# Mutating an antibody Fv against a DUF2017 family protein

The target is a DUF2017 family protein from Gryllotalpicola: MARIKTTRDGRVSAEFDTVERDMLAQLTNELIDLLTQTDAGPDVAADPSLPRDPALERLLPDAYRDDAESAAEFRRFTEDDLVALKTGNALALARAAAASGAIVLEESEVLPWLRTITDLRLALATRLGIETDDDEGSDAPELASAKAAYWWLGELQERLIRAL

The starting Fv is numbered sequentially along each chain, with H: marking heavy-chain residues, L: light-chain residues and no prefix the target's: VH: QVQLVQSGAEVKKPGASVKVSCKASGYTFTSNVMHWVRQAPGQGLEWMGYIEPEDGETKYNEKFRGKATMTSDTSASTAYMELSSLRSDDTAVYYCARAGFGIYDFDYWGQGTTVTVSS VL: DIVMTQSPSTLSASVGDRVTITCKASQDKPVLLAWYQQKPGKAPKLLISDSSELQSGVPSRFSGSGSGTEFTLTISSLQPDDFATYFCQQTRREIYTFGQGTKLEIK

Predicted structure:
């Protein structure tokens, strides 16, 4: 388990082992690819009427779902800003995955980490069939790593919140 | 479905004590922190404290230290809050509220228990 | 402790209006901010976590933003069902503080 501490001067220290850093790097890269639709090809990314990854629907809620034309216009106007914000937050956590030793954060630098962890858990929950904190999620063997990551991220998030 | 069901309304005299219960169902009781929040008549919400059912650890808002005692019974999936030495300004609705796993916000609330203190 | 001050205390608006409710923190410290809706005689309902994360089942006309000391809840097109009192709530260092509430009256 990652070592999360509040320092004497009110900052937050975080230290991850090699396995945890590798997992964070993989998860944050996958999230950024999802948010920027890198794996979806240009036609899907440009056409809001085509089906997209269900995880994106949960990460980027559609304000006008009952009116496809209005929903498309809303998505283009505000969604790019939201994608940029979430991508920036994800990059902050990805940089932690590249560091060795303890990372010391100002209190405000913890917030991008918390927000990225929320995004990661939402994307994993979609794959696992988890809709509430109380769902056990899929027991399919091919999803065992995603399920473990989901719970580990929840523990990490709780430790960070308590240290902040 | 997560559900928090609180004990019924109480009418007490000054100086008495009251113990409010909050029975949880639809989730693993020990996996989430339980909070208590009060709302005096016509007023806003005031956080009182929490209990961690897994280990019994508590944290109180300093205003309620010595007034409120929070406990739980994991075998009954029930959290309790006892108020001692009741005064008329303890008249309020008392809510239990669950913190979601991995988040800090109260995602499910009990229906509230009205405690009335009158002479 | 950080005090959260909401404004306005009471807001009257018409169906279809865009309304904004503000919470201001007493100190420039990082806080985790949530918004709740409470209808008369009912328990509060969580709307938004972490300033801007909309909860499942909450209509998309609700949105949140803000950082530092100032946070806002916006309803883009007010509906009759939105008549309620709204509270912000912050947490820092395991202490929870609610704003005093904003009563939204539909006129």
């Amino acid at each position: 388990m990652a070592r999360i501490k509040t320092t004497r001067d009110g900052r937050v220290s975080a230290e991850f082992d090699t396995v945890e850093r590798d997992m964070l790097a993989q998860l944050t890269n996958e999230l950024i690819d999802l948010l920027t639709q890198t794996d979806a090809g240009p036609d899907v990314a440009a056409d809001p009427s085509l089906p997209r990854d269900p995880a994106l629907e949960r990460l980027l809620p559609d304000a006008y779902r009952d009116d496809a034309e209005s929903a498309a216009e809303f998505r283009r106007f505000t969604e790019d800003d939201l994608v940029a914000l979430k991508t920036g937050n994800a990059l902050a956590l990805a940089r932690a995955a590249a560091a060795s030793g303890a990372i010391v954060l100002e209190e405000s630098e913890v917030l991008p980490w918390l927000r990225t962890i929320t995004d990661l858990r939402l994307a994993l929950a979609t794959r696992l069939g988890i809709e509430t904190d109380d769902d056990e999620g899929s027991d399919a063997p091919e999803l065992a790593s995603a399920k473990a990551a989901y719970w580990w991220l929840g523990e990490l998030q709780e430790r960070l919140i308590r240290a902040l | 479905q997560v559900q928090l069901v609180q004990s019924g309304a109480e009418v007490k005299k000054p100086g008495a004590s009251v113990k409010v219960s909050c029975k949880a169902s639809g989730y693993t009781f020990t996996s989430n922190v339980m909070h208590w929040v009060r709302q005096a008549p016509g007023q806003g919400l005031e956080w009182m404290g929490y209990i961690e059912p897994e280990d019994g650890e508590t944290k109180y808002n300093e205003k309620f230290r010595g007034k409120a005692t929070m406990t739980s019974d994991t075998s009954a999936s029930t959290a309790y809050m006892e108020l001692s030495s009741l005064r008329s300004d303890d008249t309020a609705v008392y809510y239990c509220a669950r913190a979601g796993f991995g988040i800090y916000d109260f995602d499910y609330w009990g229906q509230g228990t009205t405690v009335t203190v009158s002479s | 402790d950080i005090v959260m001050t909401q404004s306005p205390s009471t807001l009257s608006a018409s169906v279809g209006d865009r309304v904004t409710i503000t919470c201001k923190a007493s100190q420039d410290k990082p806080v985790l901010l949530a918004w709740y809706q409470q209808k008369p005689g009912k328990a509060p309902k969580l709307l938004i976590s972490d300033s801007s994360e909309l909860q499942s089942g909450v209509p998309s006309r609700f949105s949140g933003s803000g950082s530092g000391t100032e946070f806002t809840l916006t309803i883009s097109s007010l509906q009759p069902d939105d008549f309620a009192t709204y509270f912000c709530q912050q947490t820092r260092r395991e202490i929870y503080t609610f704003g005093q509430g904003t009563k939204l009256e539909i006129k």

All structures and binding effects described here are computed, not measured.

## Step 1

What do L:Ser51 to Lys and L:Glu53 to Asp do together in CDR-L2?

The modelled interaction gets weaker, so the starting design remains the baseline, the best design so far. The pair adds a positive charge and shortens an acidic side chain. Neither design can be placed reliably on the target, so contacts offer no explanation.

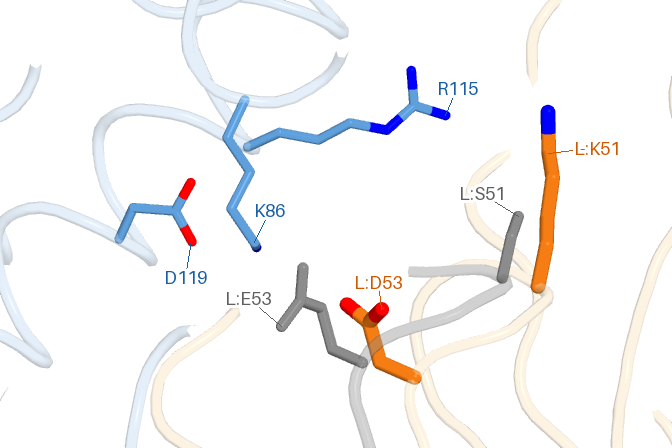
L:Ser51 to Lys and L:Glu53 to Asp, with old side chains gray, new ones orange and target residues Lys86, Arg115 and Asp119 blue. Throughout, dashed lines are the polar contacts of just the one model drawn; the description keeps to bonds found in a majority of the models.

## Step 2

How does CDR-L1 respond to L:Lys29 to Ile plus L:Pro30 to Ile?

The variant is predicted to bind more weakly and is set aside. Branched hydrophobic residues replace a positive charge and a rigid ring, but without a trustworthy pose the cause stays open.

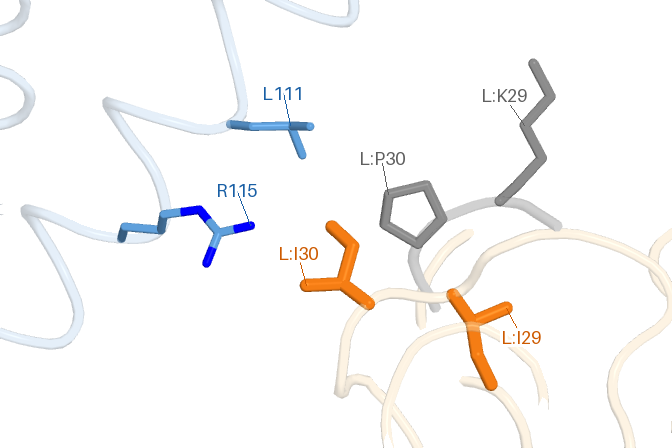
L:Lys29 to Ile and L:Pro30 to Ile with target Leu111 and Arg115, the old binder laid onto the new pose.

## Step 3

What follows from L:Leu32 to Trp, in the same loop?

Predicted binding weakens, and leucine stays. Tryptophan needs much more room, though the binder's placement is too uncertain to show whether crowding is responsible.

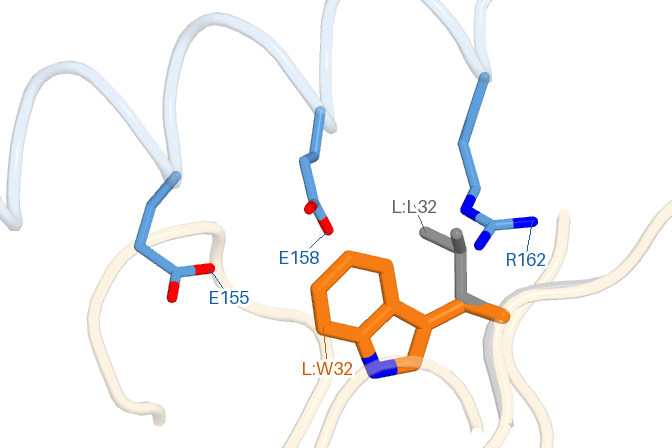
L:Leu32 to Trp with target Glu155, Glu158 and Arg162, the old binder superimposed on the new pose.

## Step 4

What happens with H:Arg98 to Ser, at the base of CDR-H3?

The modelled interaction gets weaker, and the baseline holds. A long, positive side chain becomes short and neutral, but neither model reliably identifies a partner for it.

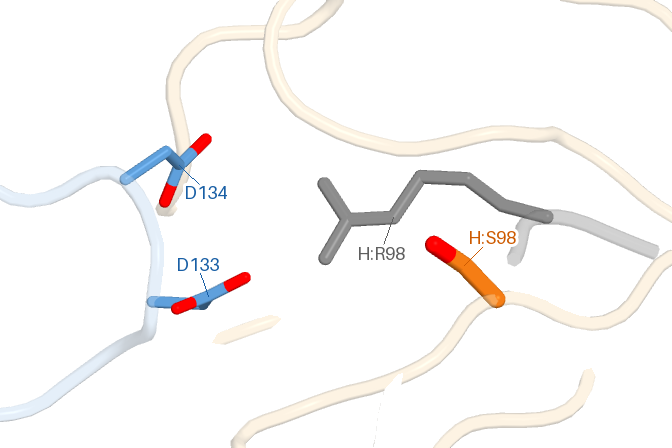
H:Arg98 to Ser, shown with target Asp133 and Asp134.

## Step 5

How does L:Pro30 to Tyr fare in CDR-L1?

This design is predicted to bind more weakly, so proline remains. Tyrosine adds an aromatic ring and frees the backbone, with no dependable pose to show which matters.

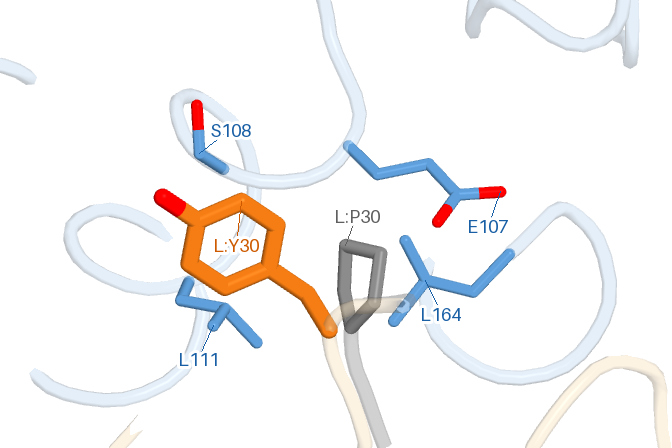
L:Pro30 to Tyr with target Glu107, Ser108, Leu111 and Leu164.

## Step 6

What about a small polar residue there, L:Pro30 to Asn?

Modelled binding is again weaker, and the mutation is dropped. Contacts remain uncertain, but similar results from two very different replacements suggest that proline helps shape the loop.

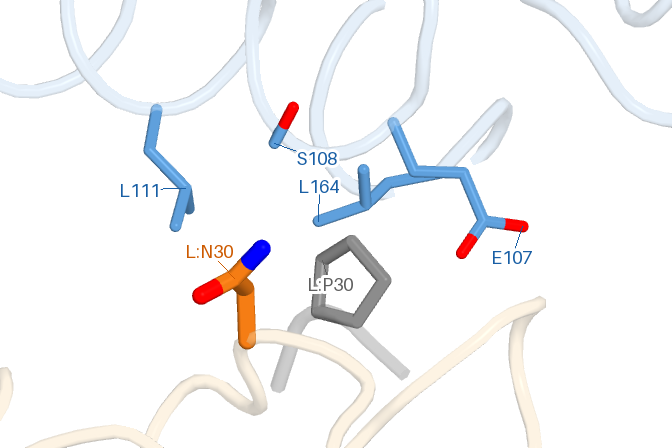
L:Pro30 to Asn with target Glu107, Ser108, Leu111 and Leu164.

## Step 7

What comes of combining H:Val33 to Trp in CDR-H1 with L:Pro30 to Gly in CDR-L1?

The pair weakens the modelled interaction, leaving the baseline unchanged. One loop gains bulk and the other flexibility. Their effects cannot be separated, and the binder's position is still unresolved.

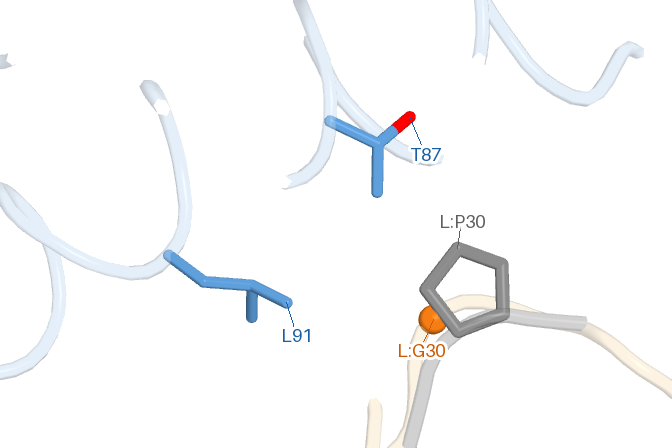
L:Pro30 to Gly with target Thr87 and Leu91, the old binder laid onto the new pose.

## Step 8

What does H:Val33 to Leu do by itself?

The variant is predicted to bind more tightly and becomes the baseline. The model now settles on a pose, in which H:Leu33 grazes target Arg162. Leucine reaches one carbon farther than valine and may meet the arginine's hydrocarbon stem, although so light a contact is at most a partial explanation.

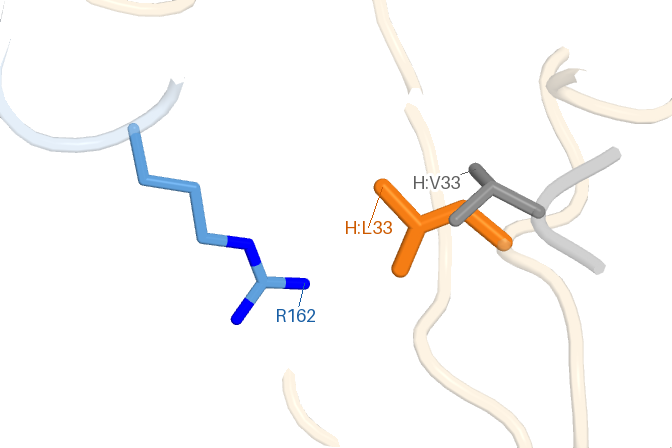
H:Val33 to Leu, shown with target Arg162.

## Step 9

How does this baseline take H:Arg98 to Gln?

The modelled interaction gets far weaker, so arginine is kept. In the baseline, H:Arg98 forms a salt bridge with target Asp134, whereas the glutamine variant has no reliable pose. Glutamine and serine can both form hydrogen bonds, yet both fall short here, which suggests that the positive charge matters.

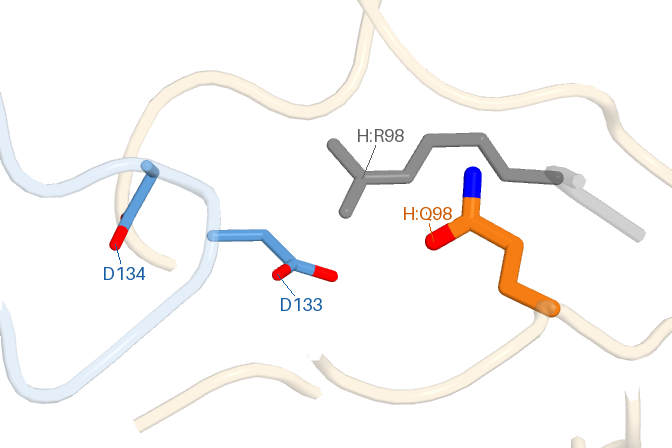
H:Arg98 to Gln with target Asp133 and Asp134.

## Step 10

What is the effect of H:Ile103 to Arg, farther along CDR-H3?

The design is predicted to bind far more tightly, and the mutation is carried forward. Isoleucine only brushes target Ile161. Arginine brushes both Ile161 and Asp133, while H:Phe101 stops resting against Asp133. A positive side chain plausibly suits this acidic patch, but these faint contacts do not account for the size of the gain.

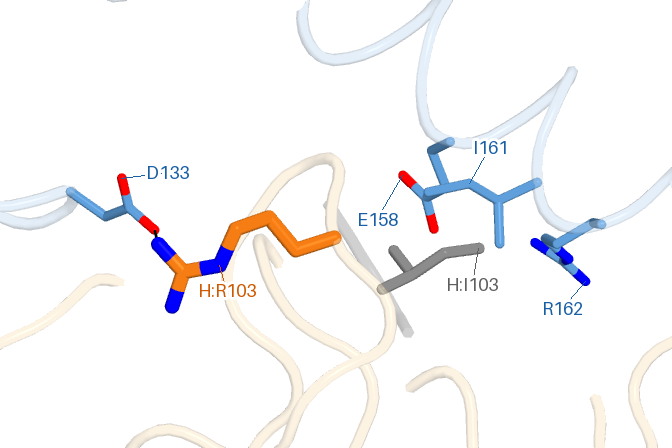
H:Ile103 to Arg with target Asp133, Glu158, Ile161 and Arg162.

## Step 11

What happens when H:Tyr108 to His in CDR-H3 accompanies L:Arg93 to Val in CDR-L3?

Predicted binding becomes far weaker, and neither mutation is kept. In the baseline, H:Tyr108 hardly reaches target Asp134. L:Arg93 does much more: it forms a salt bridge with Glu107, hydrogen-bonds to the backbones of Gly10 and Ala163, lies against Gly10 and Leu164, and shares a backbone-to-backbone hydrogen bond with Leu164.

The variant cannot be placed with confidence. Valine lacks arginine's reach, charge and side-chain hydrogen bond donors, making it the likelier cause, though neither mutation is tested alone.

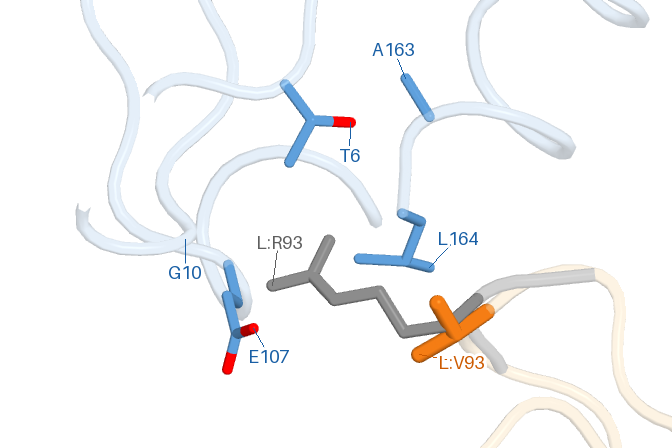
L:Arg93 to Val with target Thr6, Gly10, Glu107, Ala163 and Leu164, the variant laid onto the earlier design's pose.

## Step 12

How does L:Leu32 to Ile, a change of branching in CDR-L1, turn out?

The modelled interaction gets much weaker, and leucine stays. Both isomers nestle against target Leu114, Ile161 and Leu164, but L:Arg93 loses its hydrogen bond to the Ala163 backbone. A small shift in packing may spread to the neighboring loop, though the contacts explain so large a drop poorly.

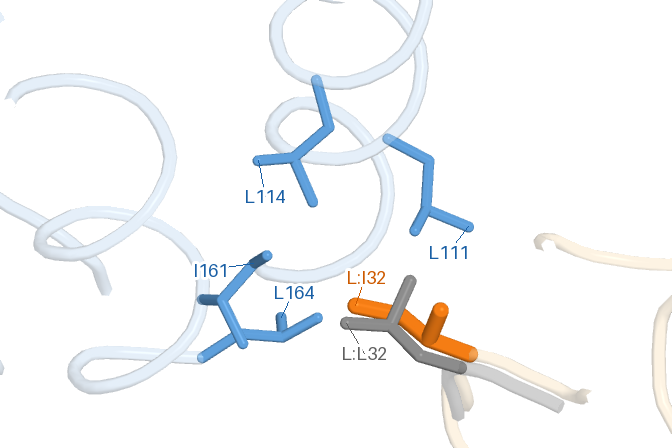
L:Leu32 to Ile with target Leu111, Leu114, Ile161 and Leu164.

## Step 13

What do H:Ser31 to Arg in CDR-H1 and H:Tyr104 to Gly in CDR-H3 do together?

The modelled interaction gets stronger, and both join the baseline. Where serine has no consistent partner, H:Arg31 forms a salt bridge with target Glu136 and leans on Trp151. H:Tyr104 sits against Ile161, which glycine only skims.

Elsewhere, target Glu158 gains packing from H:Phe101 and a hydrogen bond from the H:Gly102 backbone, and no longer lies close to the like charge of H:Glu52. L:Lys29 gains a salt bridge with Glu107. In exchange, H:Tyr50 loses its hydrogen bond to Arg162, and L:Pro30 its contact with Ser108. The added charge pairs may help, and glycine may let CDR-H3 settle closer, but the credit cannot be divided between the mutations.

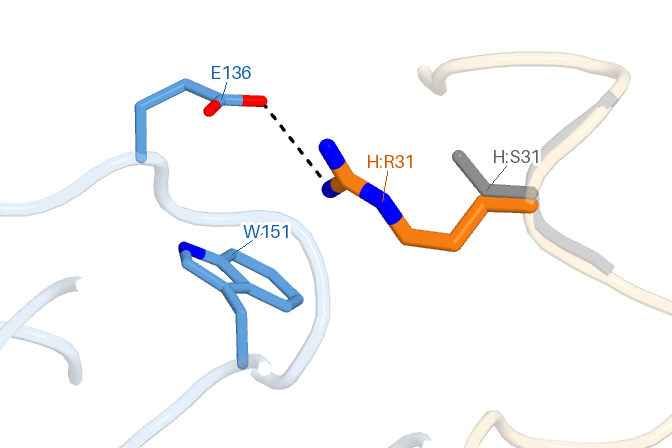
H:Ser31 to Arg with target Glu136 and Trp151.

## Step 14

What does L:Leu32 to Ile do on this baseline?

Predicted binding is essentially unchanged, and the baseline keeps leucine. Either side chain fits against target Leu111, Ile161 and Leu164, and the variant adds a salt bridge between L:Glu94 and Arg162 without a clear benefit. The contrast with step 12 suggests that this mutation's cost depends on the surrounding interface.

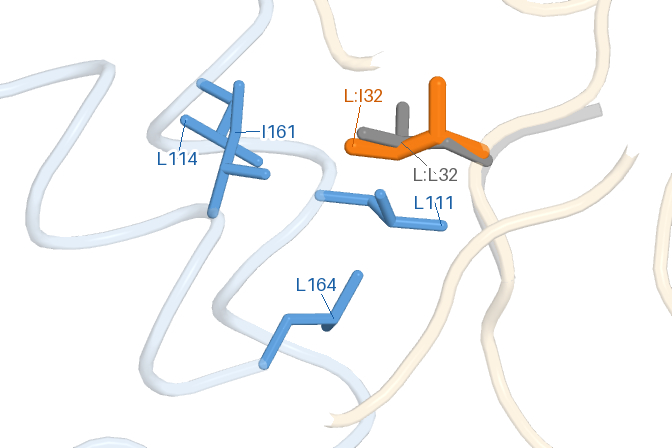
L:Leu32 to Ile, drawn with target Leu111, Leu114, Ile161 and Leu164.

## The best design

The design from step 13 is the best overall and is predicted to bind far more tightly than the start. It carries H:Ser31 to Arg, H:Val33 to Leu, H:Ile103 to Arg and H:Tyr104 to Gly.

Its sequence is: VH: QVQLVQSGAEVKKPGASVKVSCKASGYTFTRNLMHWVRQAPGQGLEWMGYIEPEDGETKYNEKFRGKATMTSDTSASTAYMELSSLRSDDTAVYYCARAGFGRGDFDYWGQGTTVTVSS VL: DIVMTQSPSTLSASVGDRVTITCKASQDKPVLLAWYQQKPGKAPKLLISDSSELQSGVPSRFSGSGSGTEFTLTISSLQPDDFATYFCQQTRREIYTFGQGTKLEIK

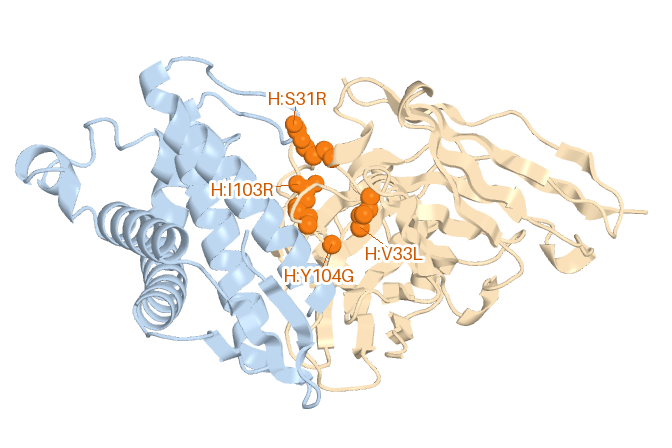
The whole final complex, with the target pale blue, the binder pale orange and side chains that differ from the start as orange spheres.

## What this target wants from a binder

The predictions favor long, positive side chains facing two acidic areas. In the final model, H:Arg31, H:Arg98 and H:Arg103 form salt bridges with target Glu136, Asp134 and Asp133, respectively. L:Lys29, L:Arg92 and L:Arg93 converge on Glu107, with L:Arg93 also bonding to the backbones of Gly10 and Leu164. The target's arginines take acidic partners: H:Glu52 for Arg162 and L:Asp50 for Arg115.

The models also favor nonpolar residues of fitting size. Aromatic H:Phe101 covers target Arg121, Trp151, Gly154, Glu155 and Glu158, while the adjacent H:Gly102 backbone bonds to Glu158. L:Leu32 meets Leu111, Ile161 and Leu164, L:Pro30 rests on Glu107 and Leu111, and H:Leu33 lies against Arg162. Arginine at H:31 and glycine at H:104 are supported only as a pair.

The predictions argue against neutral replacements for H:Arg98, replacing L:Pro30, tryptophan at L:32 and, less certainly, giving up L:Arg93. Even isoleucine at L:32 is at best neutral in the models, so leucine is the safer choice.